# Designing a minibinder against a Pseudorhizobium DUF982 domain-containing protein

Target: MRDLCFLAPVPIVVGVGYPAQIESVLGATAFLNDRPSWQRDRLYSLALKACRAALAGEIEAETARTAFTAFARRHGLLAYEDDHLPAILTDAPADARQPV

Starting binder: SNAAASAAARRRAEGQRVVNELVIFLIENIREILRDGADREDREAIAENSRRLLRELARRPYSEEVMRDAARLERLLRRLEAQ

All structures and binding effects here come from computed models of the complex, not from measurements.

## Mutant 1

How does the starting binder fare with isoleucine in place of Val18 (helix 1) and leucine in place of Asp42 (helix 2)?

Prediction: The pair is predicted to be damaging, so the starting binder remains the running best. Ile18 packs against target Lys49 and Ala50, as valine does. Uncharged Leu42 gives up a salt bridge to target Arg73, a possible cause.

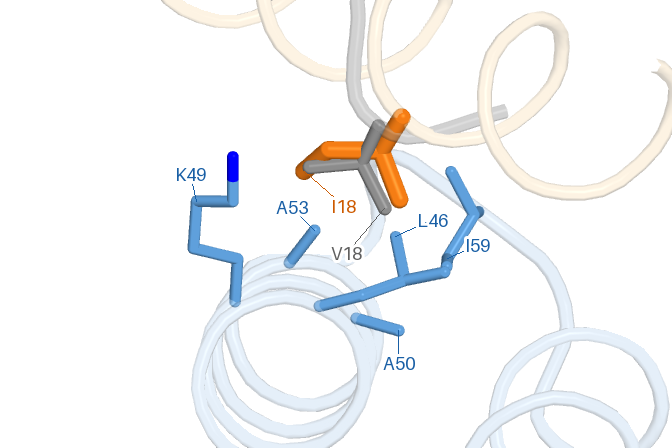
Isoleucine (orange) in place of Val18 (gray), with target residues including Lys49 and Ala50 in blue. These views use one predicted model apiece and draw its polar contacts as dashes; the text follows the consensus of the predictions, so the two can differ.

## Mutant 2

What follows from serine in place of Ala8 (helix 1), aspartate in place of Arg52 (helix 2) and lysine in place of Arg60 (loop)?

Prediction: The modelled effect is damaging. Ser8 loses a marginal contact, and Asp52 cannot keep arginine's salt bridge to target Glu62. Lys60 trades a hydrogen bond to the backbone of target Glu58 for a salt bridge to target Glu60, apparently without offsetting the losses.

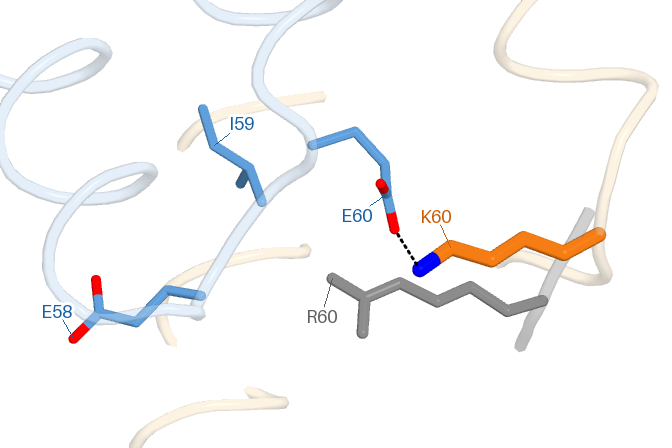
Lysine in place of Arg60, beside target Glu58, Ile59 and Glu60.

## Mutant 3

What about glutamine in place of Ala8 and tryptophan in place of Glu56 (helix 2)?

Prediction: These are predicted to be tolerated, leaving the running best unchanged. Gln8 stays peripheral. Trp56 removes a like-charge pairing with target Glu60 and packs against target Leu7, Glu60 and Glu62. The binder shifts, gaining a salt bridge to target Glu58 but losing those to Arg42 and Arg73, so the effects may cancel.

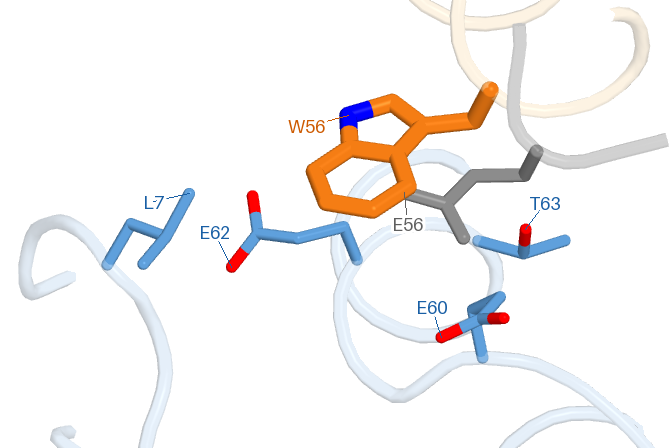
Tryptophan in place of Glu56, with target Leu7, Glu60 and Glu62.

## Mutant 4

How does isoleucine in place of Val18 fare with glutamine in place of Asn29 and leucine in place of Asp42?

Prediction: This set is expected to be damaging. Ile18 keeps valine's partners, while Gln29 only grazes target Arg74. Leu42 packs against target Arg73, but that may be a poor substitute for aspartate's salt bridge.

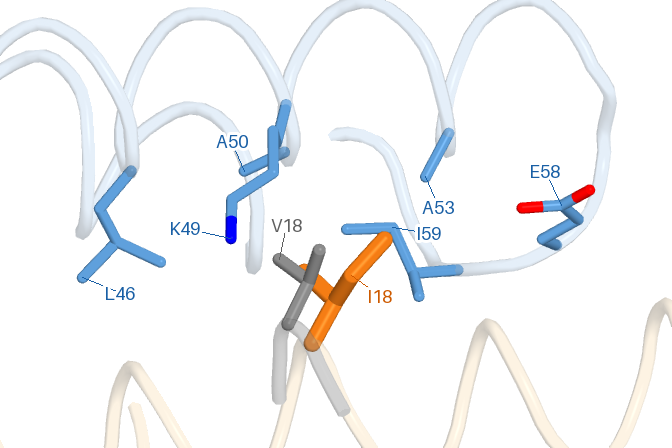
Isoleucine in place of Val18, near target Lys49 and Ala50.

## Mutant 5

What happens with isoleucine in place of Val18 and tyrosine in place of Phe25, both in helix 1?

Prediction: The pair is predicted to be advantageous and becomes the running best. Ile18 still meets target Lys49 and Ala50, and Tyr25 keeps a ring against target Leu43 and Ala70. Elsewhere, binder Asp42 and Asn49 gain hydrogen bonds to target Tyr80 and the Thr66 backbone, while binder Arg52 and Arg60 lose polar links. The contacts do not reveal which change helps.

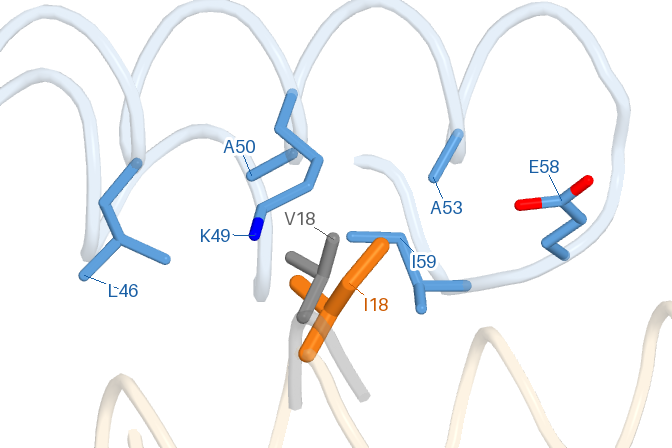
Isoleucine in place of Val18, among target Leu46, Lys49 and Ala50.

## Mutant 6

How does the running best respond to isoleucine in place of Val19 (helix 1), tyrosine in place of Arg52 and aspartate in place of Glu56?

Prediction: Severe damage is predicted, and mutant 5 stands. Ile19 packs against target Ile59, Asp56 hydrogen-bonds to target Thr63, and Tyr52 removes a like charge near target Arg65 but makes only glancing contacts. Packing at position 56 and the bond to target Tyr80 disappear, which hardly explains so large a decline.

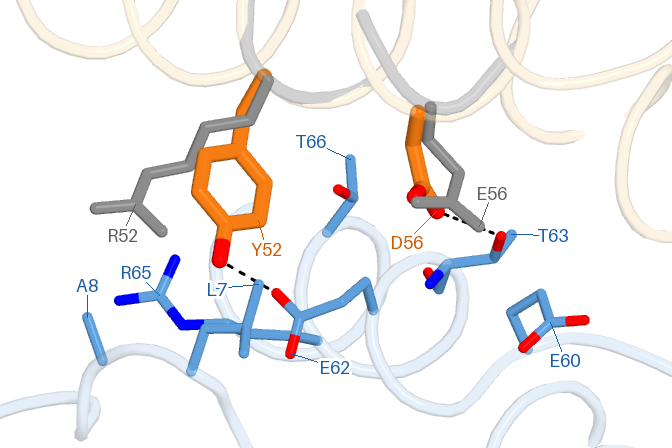
Aspartate in place of Glu56 and tyrosine in place of Arg52, near target Thr63 and Arg65.

## Mutant 7

What comes of methionine in place of Ile18, aspartate in place of Asn49 (helix 2) and asparagine in place of Glu56?

Prediction: Together they are predicted to be severely damaging. Met18 additionally reaches target Leu46 and Ile59, and Asn56 keeps only target Glu62. Asp49 swaps contacts with target Thr66 and Thr69 for a salt bridge to Arg73. Helix 2 loses other contacts too, but no single change can be blamed.

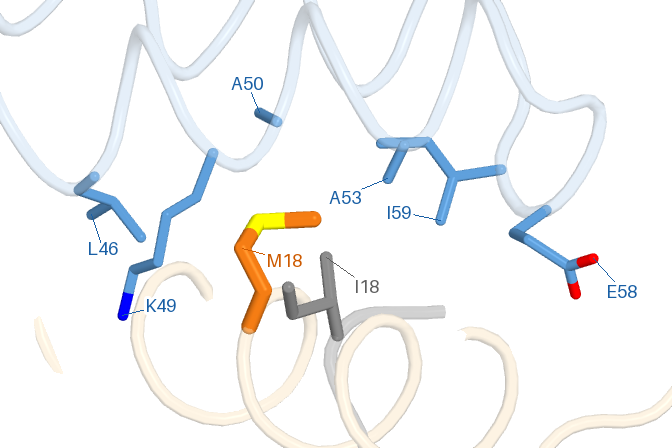
Methionine in place of Ile18, among target Leu46, Lys49, Ala50 and Ile59.

## Mutant 8

What is the effect of lysine in place of Leu22 (helix 1), aspartate in place of Glu41 (helix 2) and serine in place of Asn49?

Prediction: The computed effect is severely damaging, with no reliable binding arrangement. Leu22 normally packs against target Leu46, Thr66 and Ala67, a largely nonpolar patch where a charge is probably costly. The shorter side chains at 41 and 49 may also contribute.

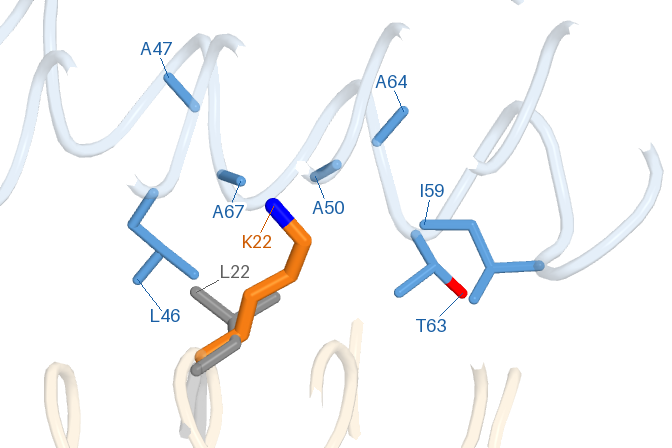
Lysine in place of Leu22, laid onto the earlier pose near target Leu46 and Ala67.

## Mutant 9

What about methionine in place of Leu22, aspartate in place of Glu41 and methionine in place of Leu53 (helix 2)?

Prediction: This mutant is predicted to be severely damaging. Met22 keeps leucine's partners and adds target Thr63, Asp41 still meets target Tyr80, and Met53 loses firm packing against target Thr66. Flexible methionines may fit less snugly than branched leucines.

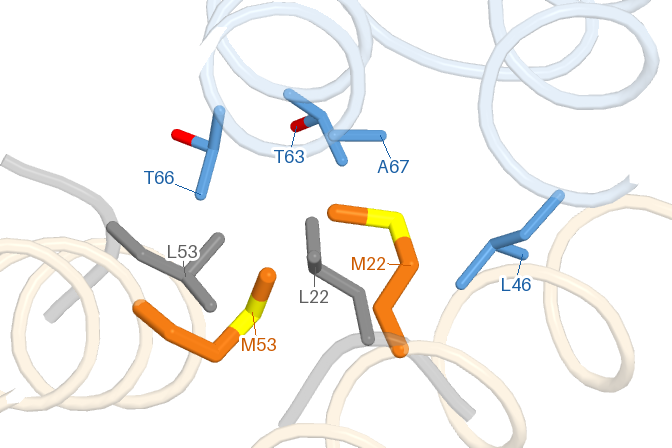
Methionines in place of Leu22 and Leu53, near target Leu46, Thr63 and Thr66.

## Mutant 10

How does helix 2 take isoleucine in place of Ala45 and arginine in place of Asn49?

Prediction: Both together are expected to be severely damaging. The binder shifts, and Ile45 leaves target Tyr80 for Arg73 and Glu81. Arg49 pairs with target Glu81 but loses the backbone bond to target Thr66 and sits near target Arg73. Added bulk and charge repulsion may displace the helix.

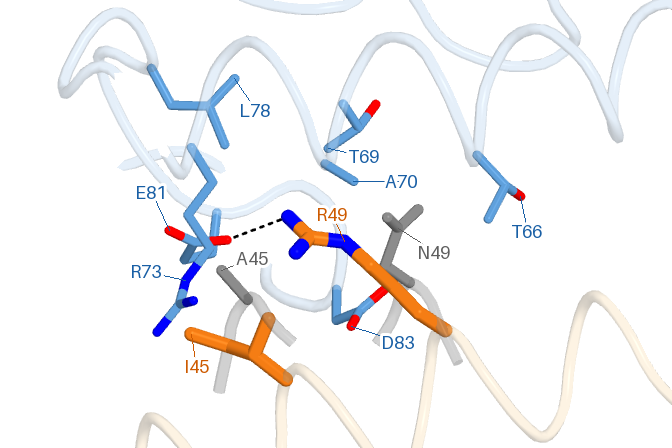
Arginine in place of Asn49 and isoleucine in place of Ala45, near target Arg73 and Glu81.

## Mutant 11

What follows from lysine in place of Ile46 (helix 2) and phenylalanine in place of Arg52?

Prediction: These are predicted to be damaging. Lys46 loses isoleucine's packing against target Arg73, perhaps through charge repulsion. The binder docks differently, with Phe52 against target Thr69, Arg73 and Leu78 instead of near Arg65.

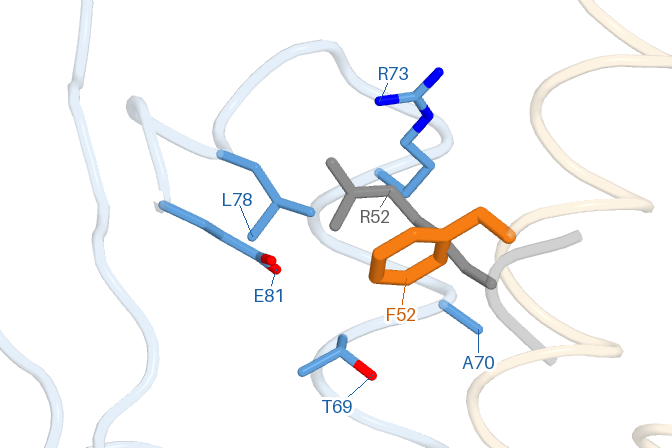
Phenylalanine in place of Arg52, with the old binder laid onto the new pose near target Thr69, Arg73 and Leu78.

## Mutant 12

How does helix 1 take lysine in place of Glu21 and methionine in place of Leu22?

Prediction: The pair is predicted to be severely damaging, and the model finds no dependable pose. Glu21 forms a salt bridge with target Lys49, so reversing its charge probably turns attraction into repulsion. Met22 may compound the problem.

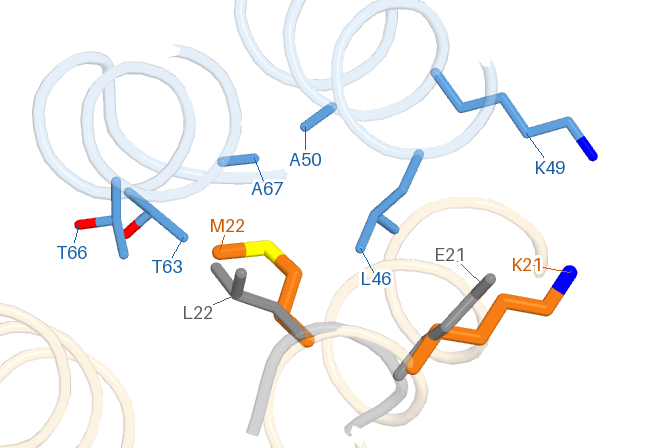
Methionine in place of Leu22 and lysine in place of Glu21, near target Leu46 and Lys49.

## Mutant 13

What happens with aspartate in place of Glu14 (helix 1) and lysine in place of Leu22?

Prediction: The expected result is severely damaging, with the binder's position uncertain. Glu14 only brushes target Lys49 and Glu58, so a charge in the nonpolar site of Leu22 is the likelier cause.

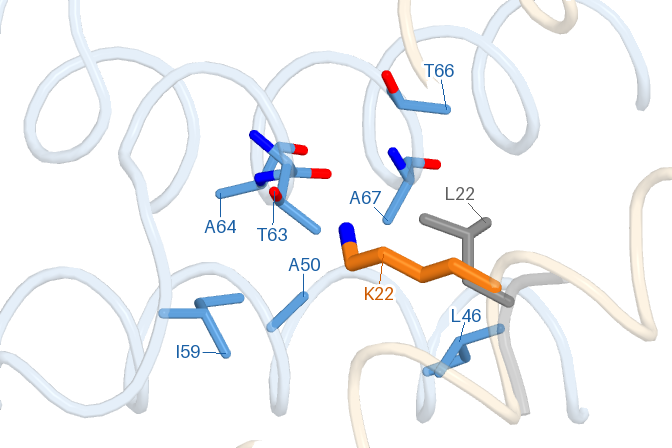
Lysine in place of Leu22, laid onto the earlier pose near target Leu46, Thr66 and Ala67.

## Mutant 14

What comes of valine in place of Gly15 (helix 1), aspartate in place of Asn49 and alanine in place of Glu56?

Prediction: The trio is predicted to be advantageous and replaces mutant 5 as the running best. Val15 packs against target Glu58, which glycine only grazes. Asp49 leaves target Thr66 to pair with Arg73, and Ala56 removes a negative charge beside target Glu60 while still touching Glu62. Binder Arg11 and Glu14 gain salt bridges to target Glu58 and Lys49, and binder Glu21 switches to target Arg42. Since mutant 7 also has Asp49, its salt bridge alone does not ensure a gain.

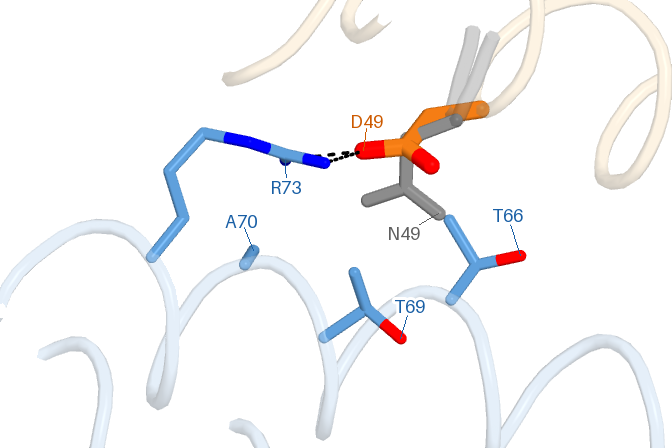
Aspartate in place of Asn49, near target Thr66 and Arg73.

## Mutant 15

How does the running best fare with isoleucine in place of Arg11 (helix 1) and phenylalanine in place of Leu22?

Prediction: Severe damage is predicted, so mutant 14 stands. Ile11 touches target Glu58 but cannot form arginine's salt bridge. Phe22 additionally reaches target Ala70, yet binder Leu53 and Arg60 lose contacts, suggesting that the ring fits poorly.

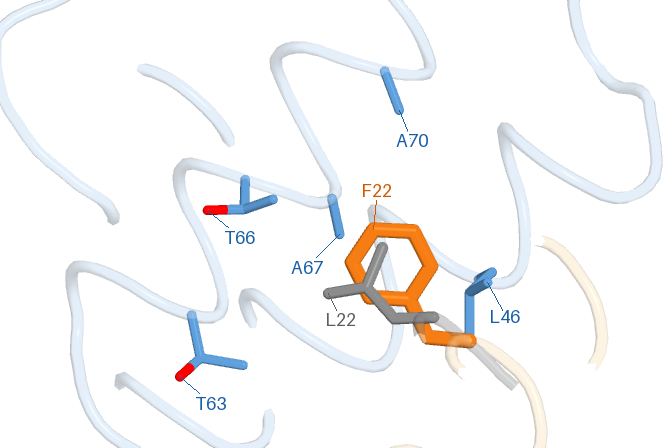
Phenylalanine in place of Leu22, among target Leu46, Thr66, Ala67 and Ala70.

## Mutant 16

What about histidine in place of Asp49, lysine in place of Arg59 (helix 2) and phenylalanine in place of Tyr62 (loop)?

Prediction: These are expected to be damaging. His49 packs against target Thr69 instead of pairing with Arg73, Lys59 loses the salt bridge to target Glu60, and Phe62 gives up faint contacts. The lost charge pairs probably matter most.

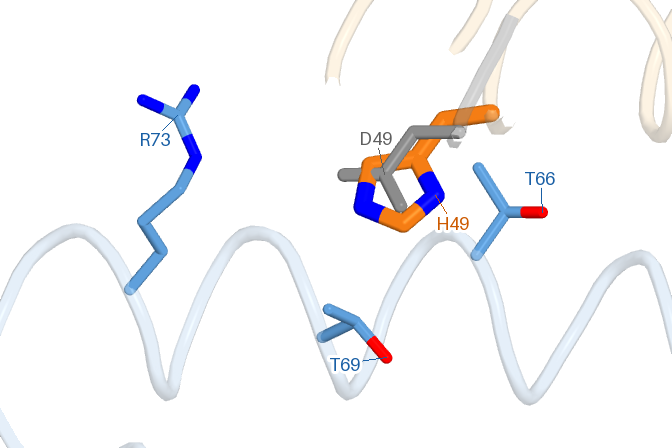
Histidine in place of Asp49, near target Thr69 and Arg73.

## Mutant 17

What is the effect of alanine in place of Arg11, phenylalanine in place of Leu53 and histidine in place of Arg60?

Prediction: The modelled outcome is damaging. Ala11 loses the salt bridge to target Glu58. His60 keeps none of arginine's links to the target loop from Gly57 to Glu60. Phe53 adds target Thr66 to its Thr63 contact, apparently too little compensation.

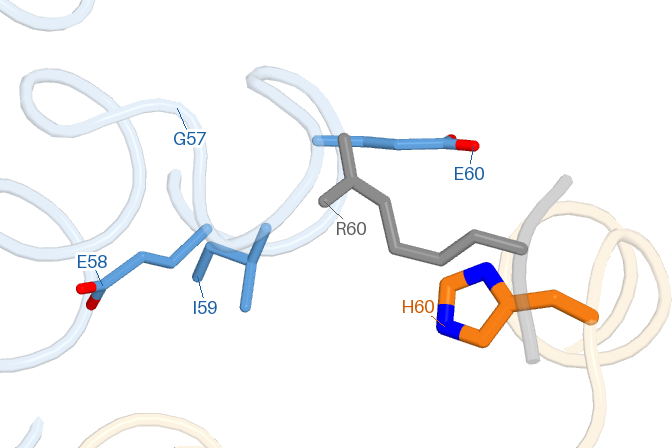
Histidine in place of Arg60, beside target Gly57, Glu58, Ile59 and Glu60.

## Mutant 18

What follows from glutamate in place of Arg11 and valine in place of Ala56?

Prediction: This pair is predicted to be severely damaging. Glu11 puts a negative charge beside target Glu58, probably turning a salt bridge into repulsion. Val56 packs against target Glu60 rather than Glu62, and binder Arg60 loses its bond to the target Gly57 backbone.

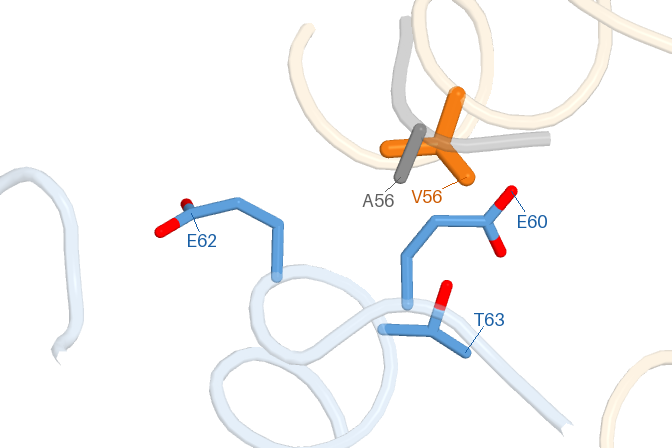
Valine in place of Ala56, near target Glu60 and Glu62.

## Mutant 19

How does the binder take valine in place of Ile18, isoleucine in place of Glu41 and glycine in place of Ala71 (helix 3)?

Prediction: They are predicted to be tolerated, and the running best is unchanged. Val18 keeps target Lys49 and Ala50 and adds Leu46, suggesting that either branched residue fits. Positions 41 and 71 make little or no target contact before or after.

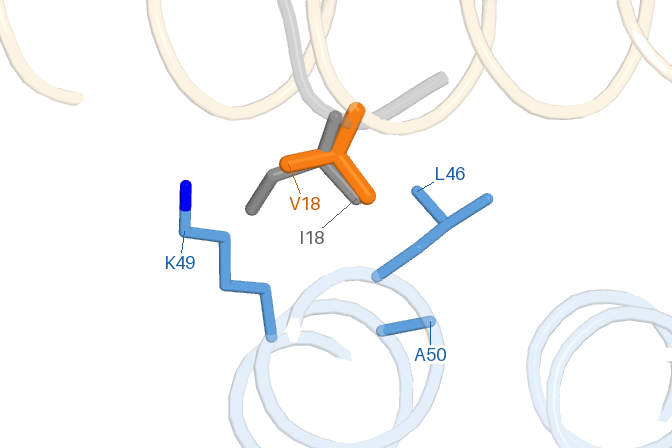
Valine in place of Ile18, with target Leu46, Lys49 and Ala50.

## What the target wants

The overall best is mutant 14, carrying Val15, Ile18, Tyr25, Asp49 and Ala56. It has a confidently modelled interface and is predicted to be far better than the start.

Final binder: SNAAASAAARRRAEVQRIVNELVIYLIENIREILRDGADREDREAIAEDSRRLLRALARRPYSEEVMRDAARLERLLRRLEAQ

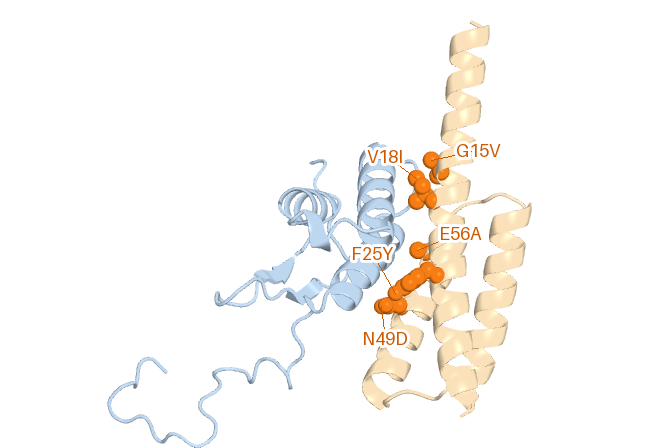
The final complex, target pale blue and binder pale orange, with side chains that differ from the start as orange spheres.

The predictions favor a nonpolar core on binder helix 1: isoleucine or valine at 18 against target Lys49 and Ala50, leucine at 22 against target Leu46, Thr66 and Ala67, and an aromatic ring at 25 against target Leu43 and Ala70. Binder Val15, Leu53 and Ala56 extend the packing to target Glu58, Thr63 and Glu62.

Around this core they favor complementary charges. Binder arginines at 11, 52, 59 and 60 serve the acidic stretch of target Glu58, Glu60 and Glu62, with Arg60 also bonding to the loop backbone. Binder acids at 14, 21 and 49 meet target Lys49, Arg42 and Arg73.

The predictions disfavor replacing Leu22, reversing the charge at 11 or 21, and trading salt bridges for loose packing. Because every mutant combines changes, these preferences for individual positions remain inferences.